Scientist: The target is a DUF6193 family natural product biosynthesis protein from an unclassified Streptomyces, possibly a single domain of it: MAVVAPFLRIWELAEARERGETEAVAVRWRRLREAAARMPDTALHDLVEAAFRQERLRALSPGRSTCRLTFSRRAAPPVRDDLPGAMPVGNGRYRVRFADGRLQELDGAAQAVAVILAALPGDAVPRT

The starting design is an antibody Fv: VH: QVQLQQSGPGLVKPSGTLSLTCAVSGASISSGYGWSWVRQSPGRGLEWIGGILSSGITVYSPSLKSRVTMSVDQPKNQFSLHLTSVTAADTAVYYCARNTYDLLYWGQGTLVTVSS VL: DIQLTQSPSSLSVSVGDRVTITCRASQAIGNELAWYQQKPGKAPKLLLYAARNLESGVPSRFSGSGSGTDFTLTISSLQPEDFATYYCQHSDEQIFFGGGTKVEIK

Modelled complex:
């Protein structure tokens, strides 16, 4: 009996998209959480996990640019830079970048996530 | 042991279509592996073109997506690459490969020259 | 897109030398990096996966290290059969390769 690999990483997102946008978003979250968990510095992992606990952020497609956690309304390109995101800046602090480019530094991942949530536009969840 | 045997013309005219086929032996093409094409040229090094699953799901490199199609022939245990509108910049050694997770196991390669 | 930058692009070395090759990813990729060896006229051959795990049959003089963005392939004592070009690879929704490092005889 041949051993069937449960996932092939290159096609995982393409297969999930065939099942729907919710599945594609879930794949992006799982991959980001796994990648962050493997980093020696826990700062990004703490931020990602804090965001994952929030239902409204979990519904958005996550990404990263360098070390910055980003969000988009869809898992597929084009990716727009019109939602707030954040990055670790050392010593347990995080920098939130708003859609208009303003920056705010905060102590702790939970505080950064709270600021992101407060700054989400009302239409940030994909329409069904 | 899985083996990959490539076939196809080694010479293609500009604006034509490059077509290659990779025959798989030692495993079924439906065994859950992915099947990729990669090319190598002196100017660009290694460049992944794309891949296909036996279900027909494809992922193509964004830089080549508009010119690439791939297909699987399950009865013949083969997968194929078609690259359209070729130019001299498409001259390269083309490899087919099996994906085991993220890892590539390569065929021998075929030089394809695009020349008048 | 993720870019993999290898350095040096080439080096001239002697049998017995310790060789170190680096690969830098444009964003953090954990340990998700593979190394391939390619001899002239041949297809690339897998050496290491997940940054530091040797593929079956690869000699123990090869080792890998790194995580995040900076990765190293080391050959502890170069043998004549190790003159080749080495490539790093990362895969996610696409496959990305480094530009290669050619190891040549001095």
């Amino acid at each position: 009996m041949a051993v069937v690999a449960p996932f092939l990483r290159i096609w995982e997102l393409a297969e999930a998209r065939e099942r729907g946008e919710t599945e594609a978003v879930a794949v992006r979250w799982r991959r980001l959480r796994e990648a962050a968990a493997r980093m020696p510095d826990t700062a990004l992992h703490d931020l990602v996990e804090a965001a994952f606990r929030q239902e409204r952020l979990r519904a958005l497609s996550p990404g990263r640019s360098t070390c910055r956690l980003t969000f988009s309304r869809r898992a597929a390109p084009p990716v727009r830079d019109d939602l707030p995101g954040a990055m670790p800046v050392g010593n347990g602090r995080y920098r939130v970048r708003f859609a208009d480019g303003r920056l705010q530094e905060l102590d702790g991942a939970a505080q950064a996530v709270a600021v992101i949530l407060a700054a989400l536009p009302g239409d940030a969840v994909p329409r069904t | 042991q899985v083996q990959l045997q490539q076939s196809g013309p080694g010479l293609v005219k500009p604006s034509g279509t490059l077509s290659l086929t990779c025959a798989v032996s030692g495993a079924s093409i439906s065994s859950g592996y992915g099947w990729s094409w990669v090319r190598q040229s002196p100017g660009r090094g290694l460049e992944w073109i794309g891949g296909i699953l036996s279900s027909g799901i494809t992922v193509y490199s964004p830089s080549l997506k508009s010119r690439v199609t791939m297909s699987v022939d399950q009865p013949k245990n083969q997968f194929s690459l078609h690259l359209t509108s070729v130019t001299a910049a498409d001259t390269a050694v083309y490899y087919c490969a099996r994906n085991t997770y993220d890892l590539l196991y390569w065929g021998q390669g075929t030089l394809v020259t695009v020349s008048s | 897109d993720i870019q993999l930058t290898q350095s040096p692009s080439s080096l001239s070395v002697s049998v017995g030398d310790r060789v170190t090759i680096t690969c830098r990813a444009s964003q953090a990729i954990g340990n998700e990096l593979a190394w391939y060896q390619q001899k002239p006229g041949k297809a690339p051959k897998l050496l290491l996966y997940a940054a530091r795990n040797l593929e079956s049959g690869v000699p123990s003089r090869f080792s890998g290290s790194g995580s995040g963005t900076d990765f190293t392939l080391t050959i502890s004592s170069l043998q004549p059969e190790d003159f080749a070009t080495y490539y790093c690879q990362h895969s996610d929704e696409q496959i990305f390769f480094g530009g290669g490092t050619k190891v040549e005889i001095k």

Where does it sit?

Colleague: Its heavy chain gathers around the target helix bearing I10, W11, E15 and E18. Its light chain faces an arginine-rich surface that includes target R9, R28, R38 and R64. Antibody residues are marked heavy or light and numbered sequentially along each chain. Every structure and verdict here comes from computed predictions, not from measurement.

Scientist: What does heavy N99→W do in CDR-H3?

Colleague: It is predicted to be harmful. Heavy N99 rests against target W11, and with tryptophan there the antibody has no reliable placement. A second large ring probably lacks room. The starting design remains the running best.

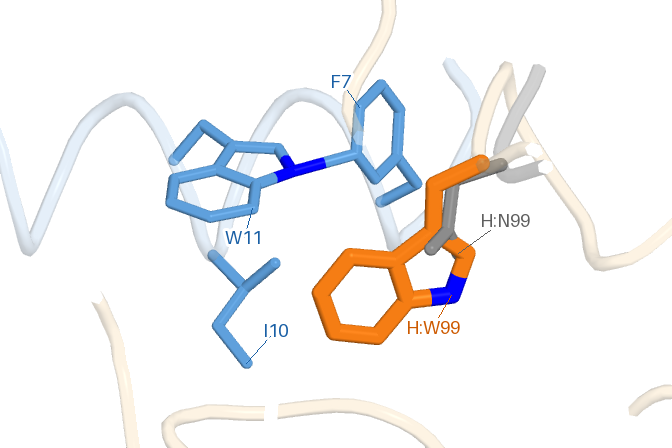
Heavy N99→W near target F7, I10 and W11, with the old side chain gray, the new one orange and target residues blue. Here and below, any dashes link polar atoms that lie close in one sampled model; the description keeps to bonds found in a majority of the models.

Scientist: And its neighbor, heavy T100→G?

Colleague: Predicted affinity increases, and this becomes the running best. The threonine has no lasting target contact, and the glycine only grazes target F7 and L8, but the antibody shifts. Heavy Y101 and light E32 now lie against target R9, although light E32 loses its salt bridge to target R38 and approaches the similarly charged target E34. Glycine's flexibility may let the loop settle differently, so the benefit seems indirect.

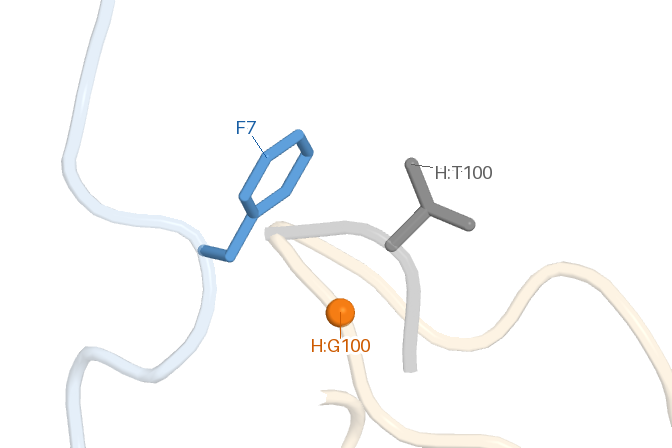
Heavy T100→G beside target F7.

Scientist: What about light Y49→N, in the framework?

Colleague: It is predicted to be harmless, with no real gain, so the running best is unchanged. Neither side chain holds a contact with the target.

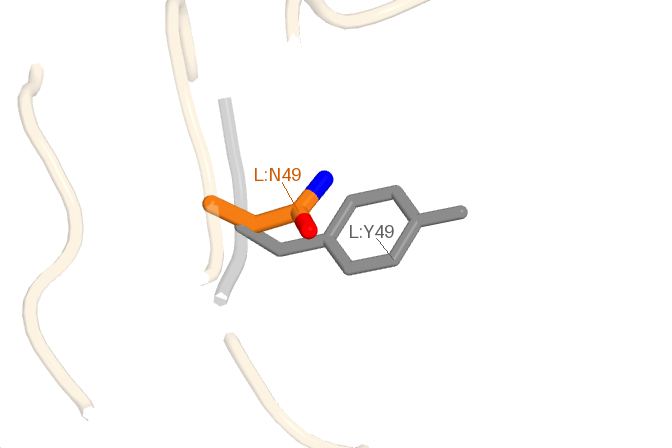
Light Y49→N, with no target residue near enough to draw.

Scientist: How does heavy L53→A + light I29→R + light E93→R fare?

Colleague: That design is predicted to bind far more weakly and is set aside. In the running best, heavy L53 lies against target W11 and E15, light I29 brushes target A35 and R64, and light E93 touches target L13 and forms salt bridges with R17 and R28. The new design has no trustworthy binding arrangement. Adding arginines opposite arginines could cause repulsion, and alanine offers less packing, but no single replacement can be blamed.

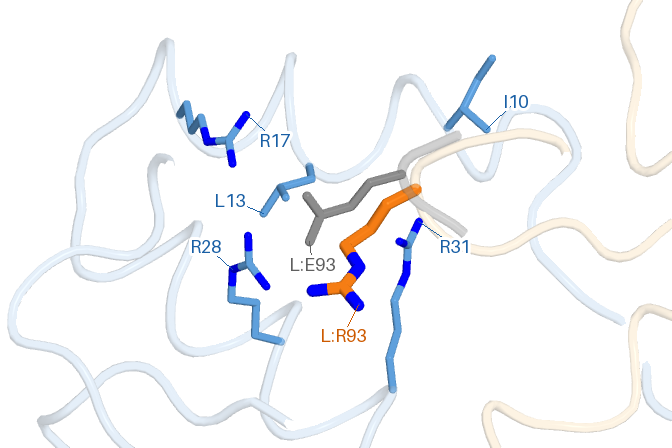
Light E93→R, laid onto the earlier design's pose, with target I10, L13, R17, R28 and R31.

Scientist: And heavy L53→K + light Y49→N + light D92→Y?

Colleague: Together they are expected to enhance affinity, and all three enter the running best. Heavy K53, in CDR-H2, keeps the packing against target W11 and E15 and adds a salt bridge to E15. Light N49 stays clear of the target.

In CDR-L3, light Y92 gives up a backbone hydrogen bond with target I10 but keeps one to target R31. It also hydrogen-bonds to the backbone of target R31 and L32 and lies against R31 and A35. Elsewhere, light E32 gains a salt bridge to target R31, while light E93 loses its bridge to target R17. This design alone cannot divide the credit.

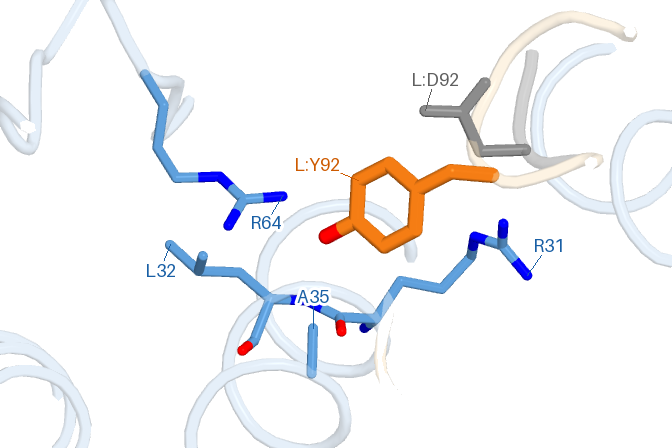
Light D92→Y among target R31, L32, A35 and R64.

Scientist: What happens with heavy G34→F + heavy Y101→F + light L33→F?

Colleague: Predicted affinity decreases sharply, so none is kept. Beforehand, heavy G34 just reaches target W11, light L33 just reaches target R9, and heavy Y101 both leans on R9 and hydrogen-bonds to it. Afterward, the complex cannot be modelled with confidence. Crowding from two added rings or loss of the tyrosine hydroxyl could be responsible.

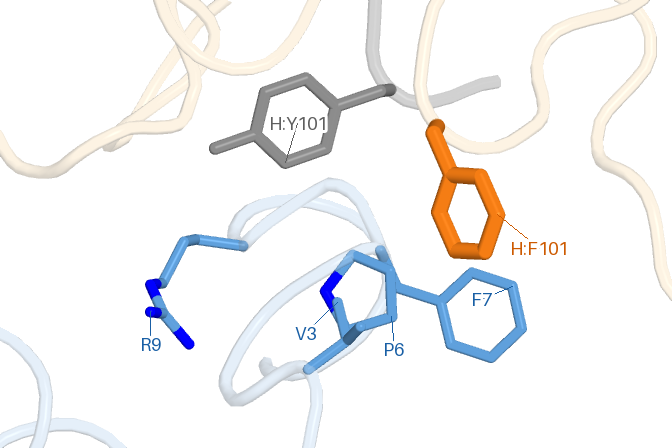
Heavy Y101→F with target V3, P6, F7 and R9.

Scientist: What if light Y92→D restores the aspartate alone?

Colleague: The reversal is expected to reduce affinity, so the tyrosine stays. Aspartate recovers the backbone bond with target I10, but loses the packing on target R31 and A35 and the bonds to the backbone of R31 and L32. The bridge from light E32 to target R31 also goes. This isolates a contribution from tyrosine, whose reach and broad ring apparently matter more here than a negative charge.

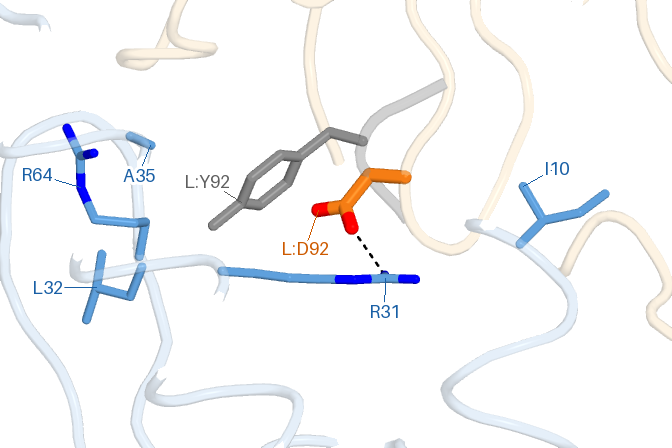
Light Y92→D with target I10, R31, L32, A35 and R64.

Scientist: And light N49→G?

Colleague: It is predicted to be very harmful, and asparagine is retained. Neither residue has a persistent target contact, and the only loss is elsewhere, between light T69 and target M39. The contacts do not explain so large a drop. Since tyrosine and asparagine are both tolerated, perhaps the framework needs a side chain here for support.

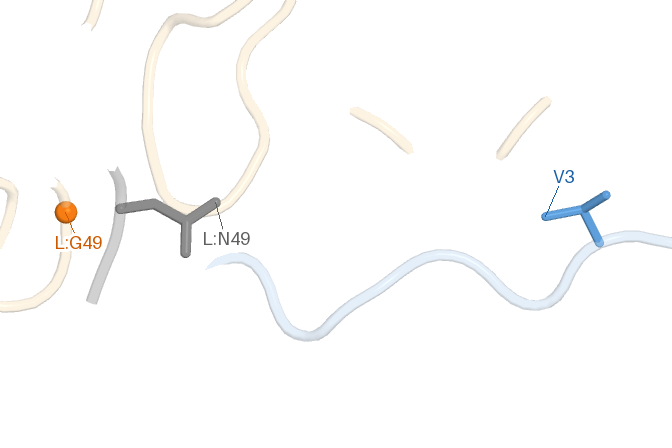
Light N49→G with target V3.

Scientist: How about heavy G32→S + heavy I57→G + light N53→H?

Colleague: This combination is expected to reduce affinity greatly and is not carried forward. In the running best, heavy I57 covers target W11, E15 and E18, heavy G32 skims target L8, and light N53 has no stable contact. The new design finds no convincing placement. Losing the isoleucine's packing is a plausible cause, though the other replacements may contribute.

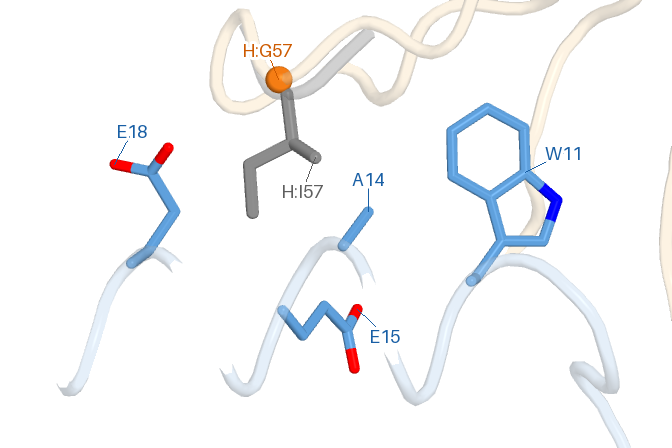
Heavy I57→G, laid onto the earlier design's pose, with target W11, A14, E15 and E18.

Scientist: What does light Q27→E do in CDR-L1?

Colleague: The design is predicted to bind much more tightly and becomes the running best. Glutamine lies against target R64 and hydrogen-bonds to the backbone of target T66. Glutamate keeps both contacts and adds a bond to the backbone of target C67. A carboxylate is a good acceptor for neighboring backbone NH groups, which may explain the gain. Its charge may also suit nearby target R64, although no salt bridge appears.

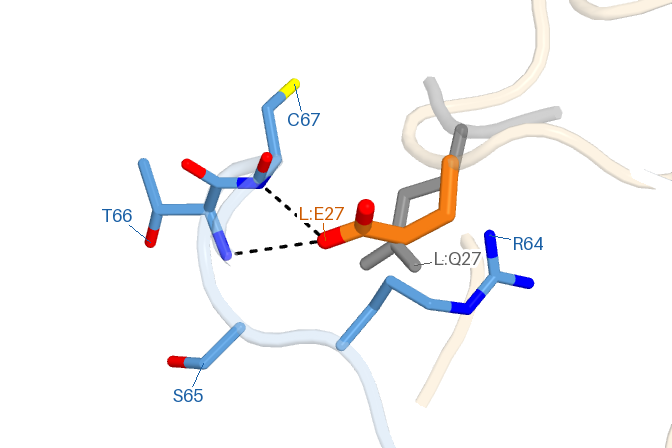
Light Q27→E beside target R64, S65, T66 and C67.

Scientist: And heavy G51→L in CDR-H2?

Colleague: Predicted affinity decreases steeply, so glycine stays. Heavy G51 makes only glancing contact with target W11, and leucine leaves the antibody's position uncertain. As with heavy N99→W, the likely problem is added bulk where target W11 needs to sit.

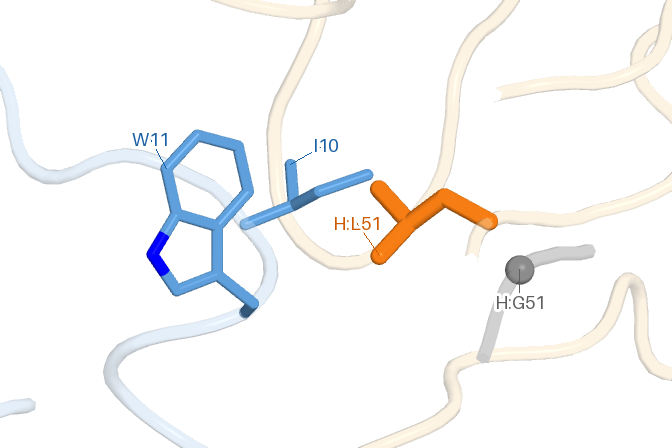
Heavy G51→L near target I10 and W11.

Scientist: What about heavy I57→V in the same loop?

Colleague: Predicted affinity is about the same, and the running best keeps isoleucine. Valine still meets target W11 and A14 but no longer reaches E15 or E18, and light S67 stops packing against target R38. A shorter branched hydrophobic side chain seems sufficient.

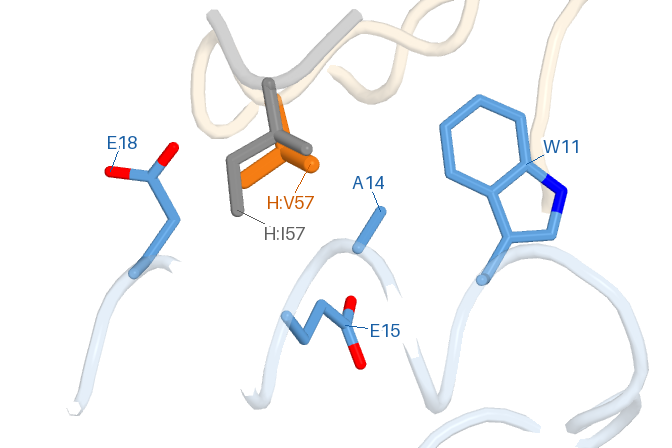
Heavy I57→V with target W11, A14, E15 and E18.

Scientist: Suppose heavy K53→L brings back the leucine?

Colleague: That design is predicted to bind more weakly, so lysine remains. Leucine still lies against target W11 and E15, and heavy Y101 gains contact with target P6, but the salt bridge to E15 is gone. Lysine probably does two jobs, packing with its hydrocarbon stem and pairing charges with its tip.

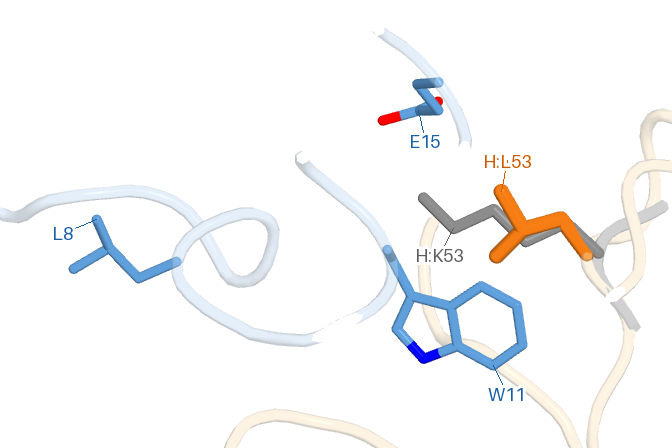
Heavy K53→L with target L8, W11 and E15.

Scientist: And light E27→K?

Colleague: This replacement is predicted to be severely harmful and is dropped. Glutamate contacts target R64 and the backbone of T66 and C67, whereas lysine yields no dependable complex. Its positive tip cannot accept hydrogen bonds and may be repelled by target R64. That fits the predicted order of glutamate, then glutamine, with lysine also well behind glutamate.

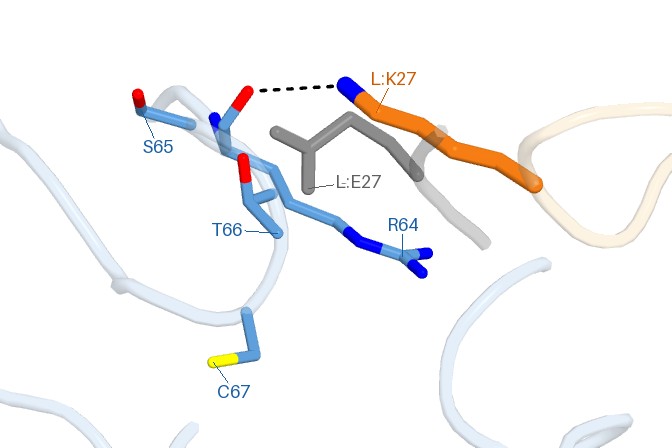
Light E27→K beside target R64, S65, T66 and C67.

Scientist: What does light Y92→D do now that light E27 is present?

Colleague: It is expected to reduce affinity substantially, so tyrosine stays again. Aspartate once more trades the tyrosine's contacts along target R31, L32 and A35 for a backbone bond with I10, keeping only its own backbone bond to R31. This time light E27 also loses its bonds to target T66 and C67, and heavy K53 its packing on target E15. The tyrosine may help seat the wider interface.

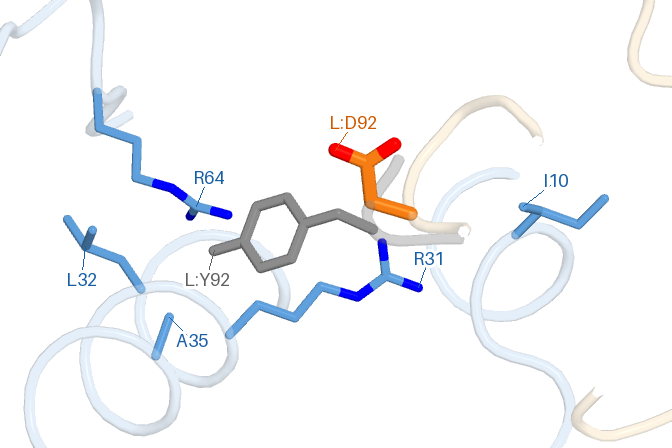
Light Y92→D among target I10, R31, L32, A35 and R64.

Scientist: And heavy Y101→L in CDR-H3?

Colleague: The design is predicted to bind much more weakly, leaving the running best as it is. Heavy Y101 lies against target F7 and R9 and hydrogen-bonds to R9. With leucine, no reliable arrangement emerges. Leucine lacks both the flat ring and the hydroxyl, and either loss could matter.

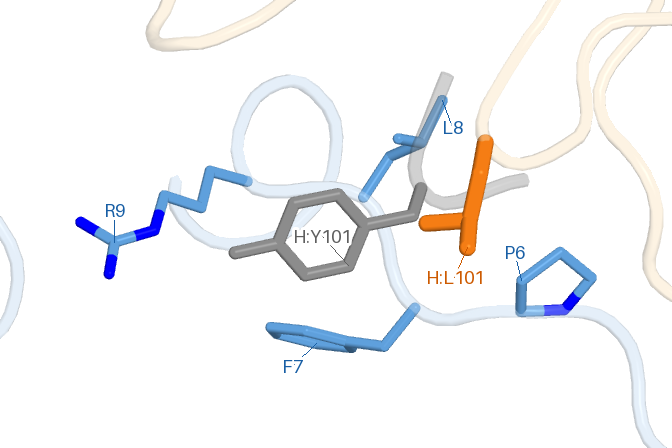
Heavy Y101→L with target P6, F7, L8 and R9.

Scientist: Which design comes out best overall?

Colleague: The one carrying heavy L53→K + heavy T100→G + light Q27→E + light Y49→N + light D92→Y. It is predicted to bind far more tightly than the start, with a confidently modelled interface. Its sequence is: VH: QVQLQQSGPGLVKPSGTLSLTCAVSGASISSGYGWSWVRQSPGRGLEWIGGIKSSGITVYSPSLKSRVTMSVDQPKNQFSLHLTSVTAADTAVYYCARNGYDLLYWGQGTLVTVSS VL: DIQLTQSPSSLSVSVGDRVTITCRASEAIGNELAWYQQKPGKAPKLLLNAARNLESGVPSRFSGSGSGTDFTLTISSLQPEDFATYYCQHSYEQIFFGGGTKVEIK

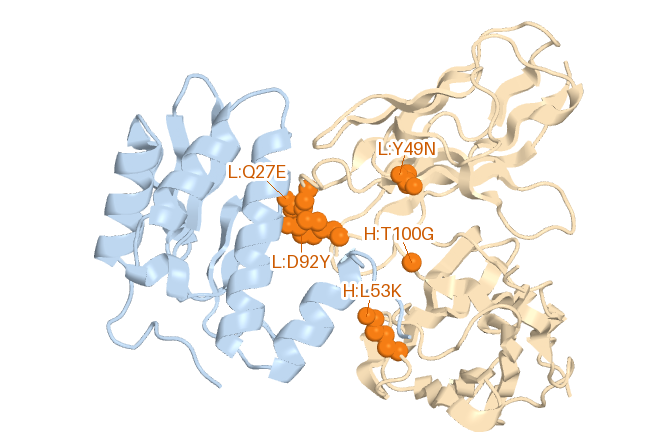
The whole final complex, with the target pale blue, the antibody pale orange and side chains that differ from the start as orange spheres.

Scientist: So what does this target want from a binder?

Colleague: Around target W11, the predictions favor compact residues at heavy G51 and N99, a branched hydrophobic side chain at heavy 57, and heavy K53 to pair with target E15. They favor glycine at heavy 100 and tyrosine at heavy 101, against target F7 and R9. Heavy W48 and light I95 cover target I10, though neither is varied.

On the arginine-rich surface, they favor light E27 at the backbone of target T66 and C67, and light Y92 against target R31 and A35. Light E32 and E93 supply salt bridges, but light 92 shows that an acid is not preferred everywhere.

The predictions argue against bulk at heavy 51 or 99, leucine at heavy 101, positive charge at light 27, and glycine at light 49, even though that position makes no lasting contact with the target.